The target is a Clp ATPase C-terminal domain-containing protein from Actinomycetota: MESDALVRILNEPKNALIKQYKKIFGFEDVNLEITDGALEAIATLALERRIGARGLRSILEEVLLEVMYEIPGRDDVISCVINEDVVLKTEPPKLILRGESGLAAS

The starting binder is a nanobody: QVQLVESGGGLVQAGGSLKVSCAASGRTFSWYNMAWFRQAPGKEREFVSGIEWDGSTYYADSVKGRFTISRDNTKNTVSLQMDSLKPEDTAVYYCAATPWFQRRSRLIENPAYWGQGTQVTVSS

Co-folded model of the target and the binder:
Amino acid sequence: MESDALVRILNEPKNALIKQYKKIFGFEDVNLEITDGALEAIATLALERRIGARGLRSILEEVLLEVMYEIPGRDDVISCVINEDVVLKTEPPKLILRGESGLAAS
Amino acid sequence: QVQLVESGGGLVQAGGSLKVSCAASGRTFSWYNMAWFRQAPGKEREFVSGIEWDGSTYYADSVKGRFTISRDNTKNTVSLQMDSLKPEDTAVYYCAATPWFQRRSRLIENPAYWGQGTQVTVSS
């Protein structure tokens, strides 16, 4: 029931939606990584909110919107990592910047 | 896209206290580093205090011990409590912000977003 619904949500929207956003970020030369933990958190929130597959897009966009507003026109962002903590709103998206000795958070 | 509006400025006697506040709108406030700057007439704008998205605070030497920065992520506000005010603190106080992924030095030197300022005048 919840396990079956979770698997279906993770599989069906994952292929199209995640690929679309990776492509969008790729236009800015940014590698977008969405971890398995993030996918599980997104699916869980969609079930809790009772908003189905359309809800998966909404939840993902809540997270990505801030990054998508800040990245265009920049050439110093290399990578963006979305993990479970970011989906749960306990941490912001992790961005790695070019030219900062490889230590993004110092 | 991020709009910052300061309030709470005014006239205060030396030795007194005043609290300025900054309301933020338009974006996810809890993911922004926030700062206060000030500019006295004829002088360059200078950093006063900062508070990062994770709550870490820091202060310019000239205000340390007298000013306290705080934020309220539920109200989307950052505040600066100014105690033991001196005439030298007279300035237009500006709220500023930078995205969470930028280093502290960016907030101190060249923040991305600015408010319009609120006047604080300390009379002797």

The site combines a helix of the target, bearing E66, V67, Y69 and E70, with its loop residues R74, P92 and P93 and strand residues L95 and L97. The nanobody meets it mainly through CDR1 and CDR3. Numbering is sequential along each chain and follows no antibody scheme. All structures and binding changes here are computational predictions, not observations. Each trial mutates the parent sequence, meaning the best design so far.

Trial 1. Binder I108, in CDR3, makes no steady target contact. Does I108P tend to improve or spoil predicted binding?

Result: It tends to improve it, and I108P joins the parent sequence. Proline makes no steady contact either, so any explanation, such as a stiffer loop, is conjecture.

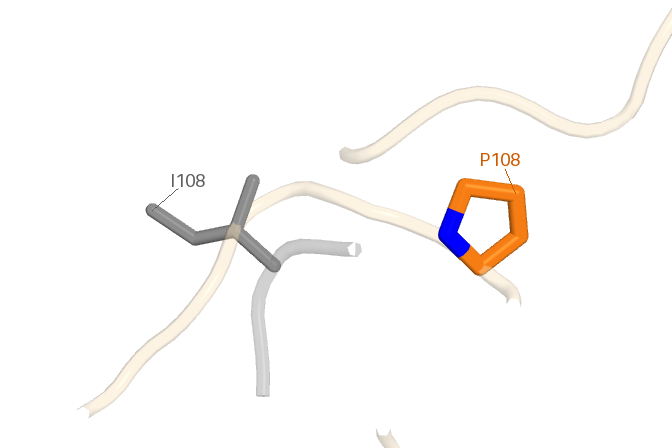
I108P, with the old side chain gray and the new one orange; target residues, blue in other close-ups, are too distant to appear. In every panel, a dashed line is a polar contact in that particular model; the text goes by what most predictions agree on, which may be fewer bonds.

Trial 2. Binder W100, in CDR3, rests against target E66, V67, P92 and P93 and hydrogen-bonds to the P93 backbone. Is W100I predicted to hold the target more firmly than the parent sequence does?

Result: No, far less firmly, and W100 stays. No reliable binding arrangement emerges, probably because isoleucine lacks both the broad ring and the NH donor of tryptophan.

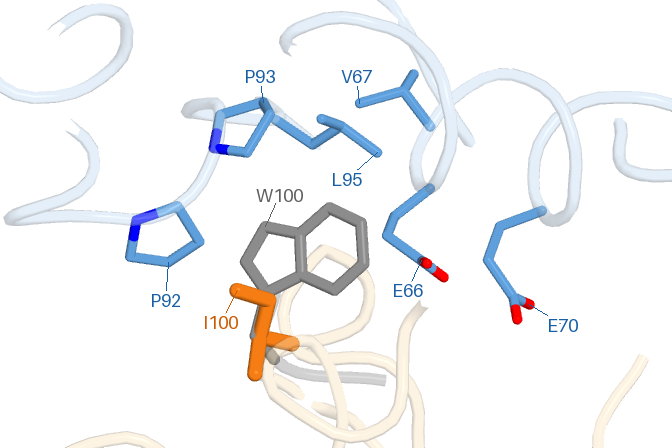
W100I beside target E66, V67, P92 and P93.

Trial 3. Say we engineer W31F+Y32S into CDR1, where W31 touches target E66, K89, E91 and P92, and Y32 lies against and hydrogen-bonds to target E70. Gain, loss, or no real change in predicted binding?

Result: A large loss, and neither mutation is kept. The model cannot place the binder with confidence. Lost aromatic surface and hydrogen bonding may both contribute.

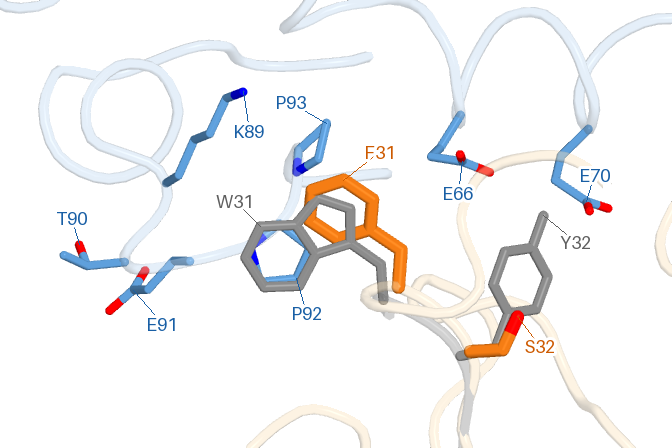
W31F+Y32S with target E66, E70 and K89 through P93.

Trial 4. Binder E109, in CDR3, has no stable partner on the target. Is E109T expected to be affinity-enhancing or affinity-reducing?

Result: Expected to be reducing, so the parent sequence stands. Threonine also lacks a partner, and the contacts leave the decline unexplained.

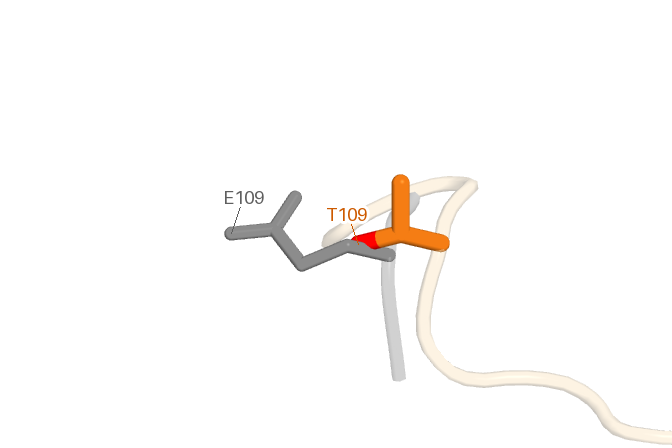
E109T, with no target residue near enough to draw.

Trial 5. Binder R27 forms salt bridges with target E66 and E70 and leans on Y69. Binder Y32 hydrogen-bonds to target E70, while binder Q102 grazes target R74. Would R27V+Y32R+Q102Y improve or spoil modelled binding?

Result: It would spoil it, and the set is dropped. Binder R32 takes over both salt bridges, V27 only brushes target E66, and Y102 has no steady contact. The binder shifts, gaining contacts through T28 and S30, while its W100 loses target E66, P92 and the hydrogen bond to P93. Moving the positive charge may thus come at the expense of the tryptophan's fit.

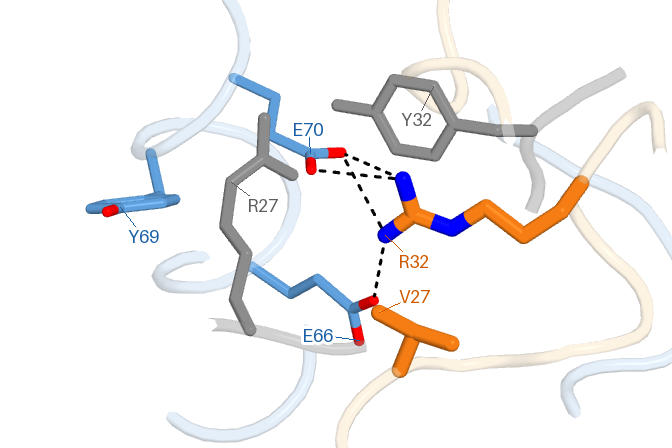
R27V and Y32R near target E66, Y69 and E70.

Trial 6. Binder T28 and Y113 hydrogen-bond to target E66 and E70 respectively, and binder Q102 just reaches target R74. Does T28G+Q102L+Y113R leave the target more firmly bound in the model?

Result: No, much less firmly, and nothing carries forward. No convincing complex forms. Removing two hydrogen-bond partners of the acidic helix is a plausible cause, though no mutation is isolated.

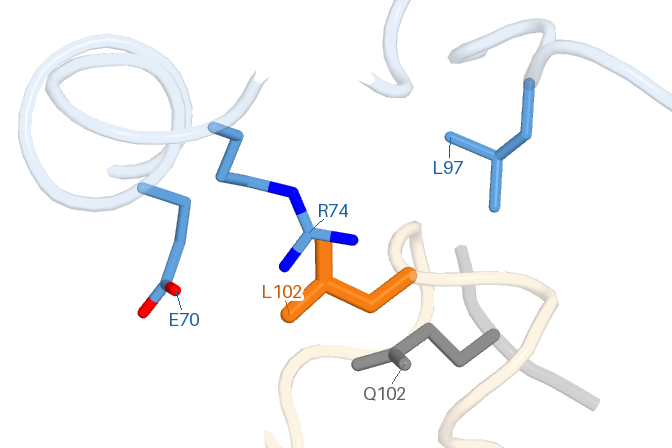
Q102L with target E70, R74 and L97.

Trial 7. Suppose we put Q102E+S105D+E109T into CDR3, where Q102 skims target R74 and the other two make no lasting contact. Is the prediction a gain, a loss, or no real change in binding?

Result: A gain, and all three enter the parent sequence. Binder E102 forms a salt bridge with target R74, while D105 and T109 remain unengaged. The new charge pair is the likeliest reason, although it is not tested alone. The gain comes despite binder R106 approaching the like-charged R74, and despite E109T being unfavorable by itself.

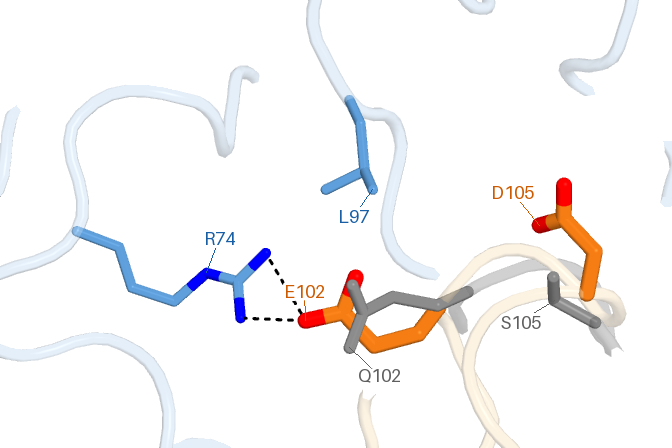
Q102E and S105D with target R74 and L97.

Trial 8. Binder F29 brushes target E66, binder W100 spans target E66, V67, P92 and P93, and binder F101 covers target E70, R74, L95 and L97. Is F29Y+W100L+F101W expected to enhance or reduce affinity?

Result: Expected to reduce it sharply, so the parent sequence is unchanged. The binder docks differently, with Y29 grazing target E28, L100 on target M68, and W101 on target M68, Y69 and P72. The original CDR3 aromatic pair probably helps specify the site.

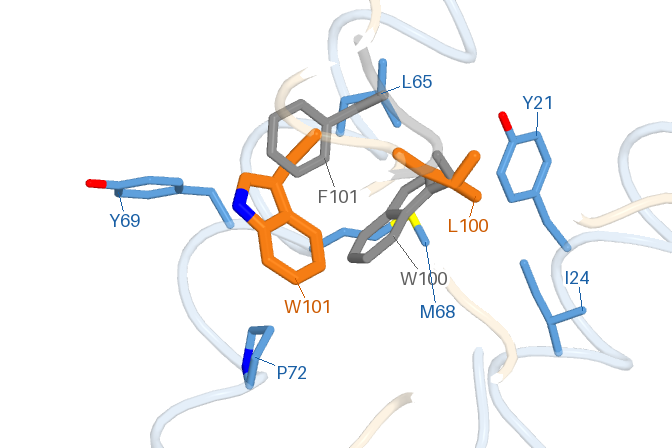
W100L and F101W with target residues including M68, Y69 and P72.

Trial 9. Neither N33 in CDR1 nor T98 in CDR3 consistently touches the target. Does N33S+T98S tend to improve or spoil computed binding?

Result: It tends to improve it, and both are retained. The serines make no steady contact themselves, but target E66 gains hydrogen bonds from the binder's S30 side chain and its S30 and W31 backbones. Binder R106 also no longer crowds target R74. Smaller side chains may let the loops settle more favorably.

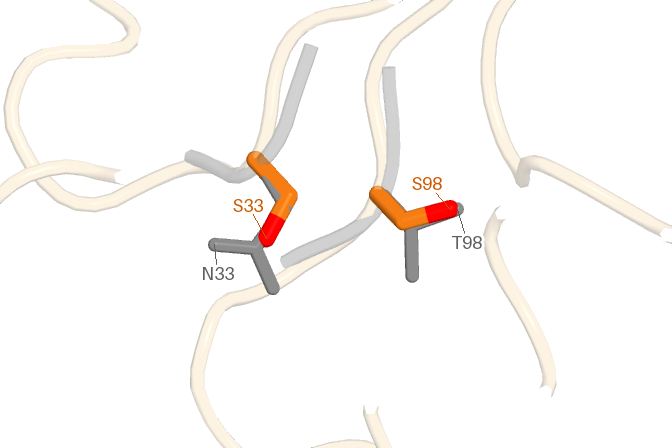
N33S+T98S, with no target residue close enough to show.

Trial 10. Binder W31 lies against target K89, E91, P92 and P93, and its backbone hydrogen-bonds to target E66. Is W31F predicted to grip more firmly than the parent sequence?

Result: No, far less firmly, so W31 remains. Phenylalanine keeps only the two target prolines, and the binder shifts. The larger ring system seems necessary to cover this loop and position CDR1.

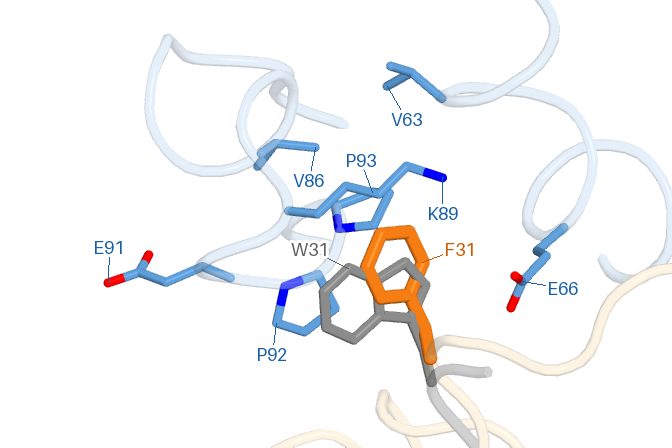
W31F with target E66, K89, E91, P92 and P93.

Trial 11. Say we introduce R27G+T28I+S30R into CDR1. R27 touches target Y69 and pairs with target E70, while T28 and S30 hydrogen-bond to target E66. Gain, loss, or no real change in modelled binding?

Result: A large loss, and the set is discarded. Binder G27 loses contact, I28 rests on target E66 and Y69, and R30 scarcely reaches target K89. Binder W31 also loses its backbone bond to E66. Nonpolar packing appears to be a poor substitute for the polar network around the glutamates.

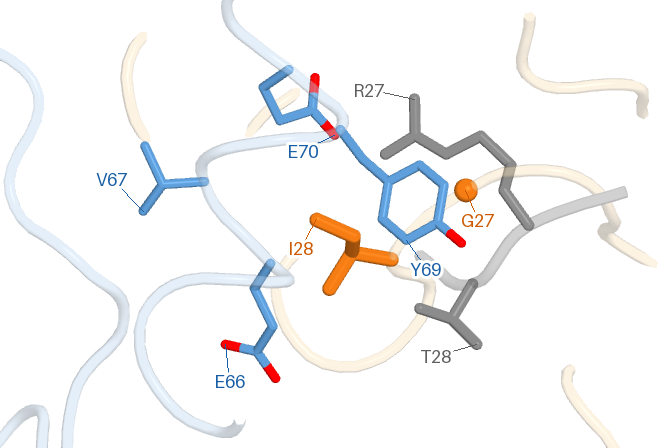
R27G and T28I beside target E66, V67, Y69 and E70.

Trial 12. Binder Y32 contacts target E66 and hydrogen-bonds to E70, and binder F101 sits against target E70, R74, L95 and L97. Should we expect Y32H+F101P to enhance or reduce affinity?

Result: Expected to reduce it greatly, and neither is adopted. Binder H32 keeps the E70 bond, while P101 touches both target leucines and bonds to R74 through its backbone. Binder W100 gains contacts but loses its bond to target P93, and the binder's E102 salt bridge and W31 backbone bond disappear. These neighboring losses probably outweigh the gains.

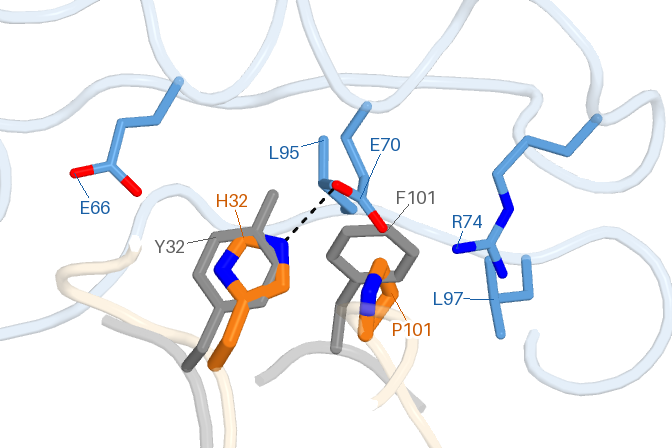
Y32H+F101P with target E66, E70, R74, L95 and L97.

Trial 13. Binder W31 covers the target loop around P92, Y32 meets target E66 and E70, and F101 reaches target E70, R74, L95 and L97. Would W31F+Y32S+F101G improve or spoil predicted binding?

Result: It would spoil it badly, and the parent sequence stands. No dependable docking emerges, plausibly because three aromatic contacts shrink or vanish together.

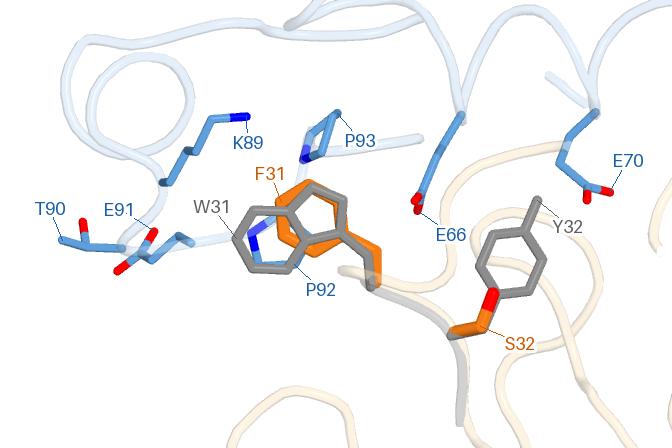
W31F and Y32S near target E66, E70 and K89 through P93.

Trial 14. Binder W31 engages target E66 and the P92 loop, binder E102 pairs with target R74, and binder P108 has no steady contact. Does W31Y+E102F+P108R bind more firmly in the model?

Result: No, far less firmly, and none is kept. The binder's placement becomes uncertain. Replacing the tryptophan, removing the salt bridge and giving up the favorable proline could each contribute.

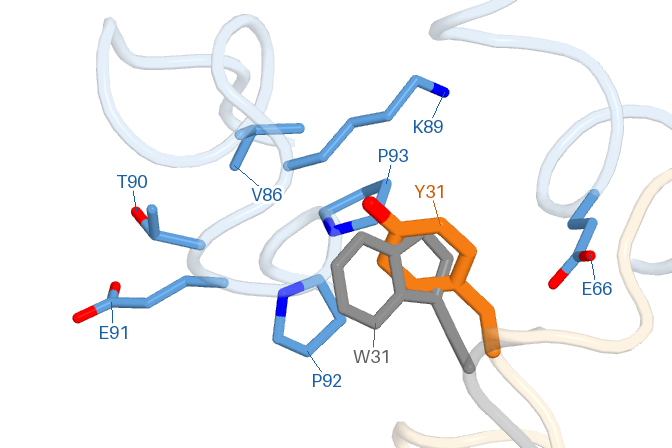
W31Y with target E66, V86 and K89 through P93.

Trial 15. Suppose we make S30R+W31F+R103Y. Binder S30 and W31 hydrogen-bond to target E66, W31 also covers the P92 loop, and R103 in CDR3 grazes target E100. Gain, loss, or no real change in computed binding?

Result: A large loss, leaving the parent sequence as it is. The complex has no well-defined structure. W31F is damaging alone and may suffice, so the other mutations cannot be judged.

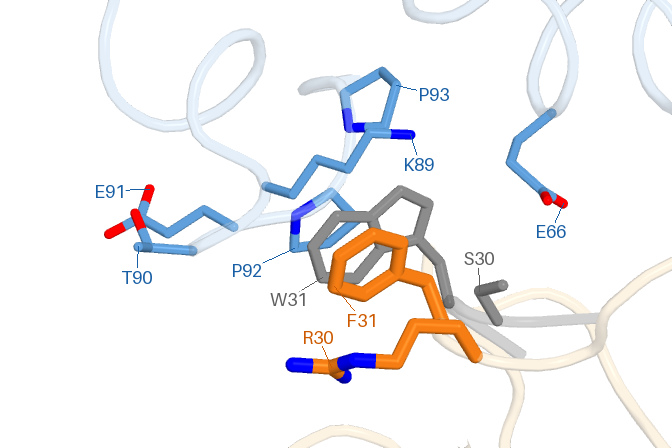
S30R and W31F beside target E66 and K89 through P93.

Trial 16. Binder W31 meets target E66 and the P92 loop, F101 fills the patch around target L95 and L97, and R103 brushes target E100. Is W31R+F101P+R103I expected to be affinity-enhancing or affinity-reducing?

Result: Expected to be strongly reducing, and the set is dropped. No reliable complex is found, probably because two aromatic anchors go at once.

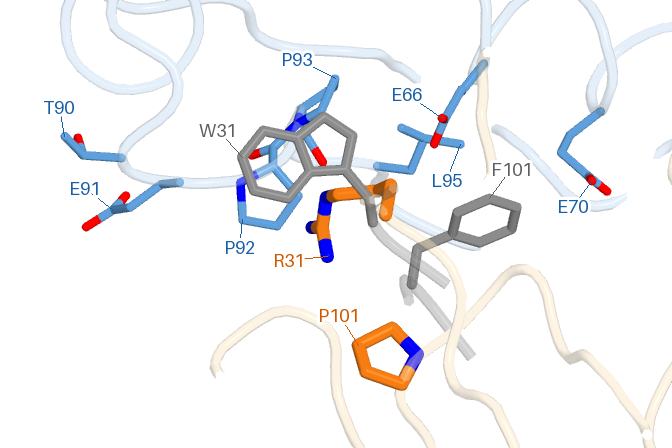
W31R and F101P with target E66, E70, P92, P93 and L95.

The best design overall carries N33S+T98S+Q102E+S105D+I108P+E109T. Its interface is modelled with confidence, and it is predicted to bind far better than the starting nanobody.

Final sequence: QVQLVESGGGLVQAGGSLKVSCAASGRTFSWYSMAWFRQAPGKEREFVSGIEWDGSTYYADSVKGRFTISRDNTKNTVSLQMDSLKPEDTAVYYCAASPWFERRDRLPTNPAYWGQGTQVTVSS

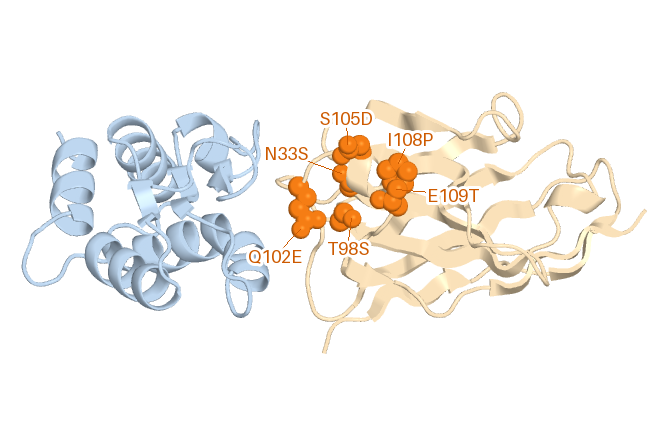
The final complex, with the target pale blue, the binder pale orange and side chains that differ from the start as orange spheres.

The predictions favor a binder with an aromatic core: W31 against the target's K89 to P93 loop, W100 between that loop and the helix, and F101 over target L95 and L97. Single mutations support both tryptophans, whereas the case for F101 rests on combinations.

Around this core, they favor polar partners for the target's charges. Binder R27, Y32 and Y113 serve target E70, binder T28, S30 and the W31 backbone serve target E66, and an acidic residue at binder position 102 meets target R74. Serines at binder positions 33 and 98, taken together, and proline at 108 appear to help indirectly. The changes to avoid are shrinking the aromatic anchors, even from tryptophan to phenylalanine, and stripping hydrogen-bond donors from around the target's two helix glutamates.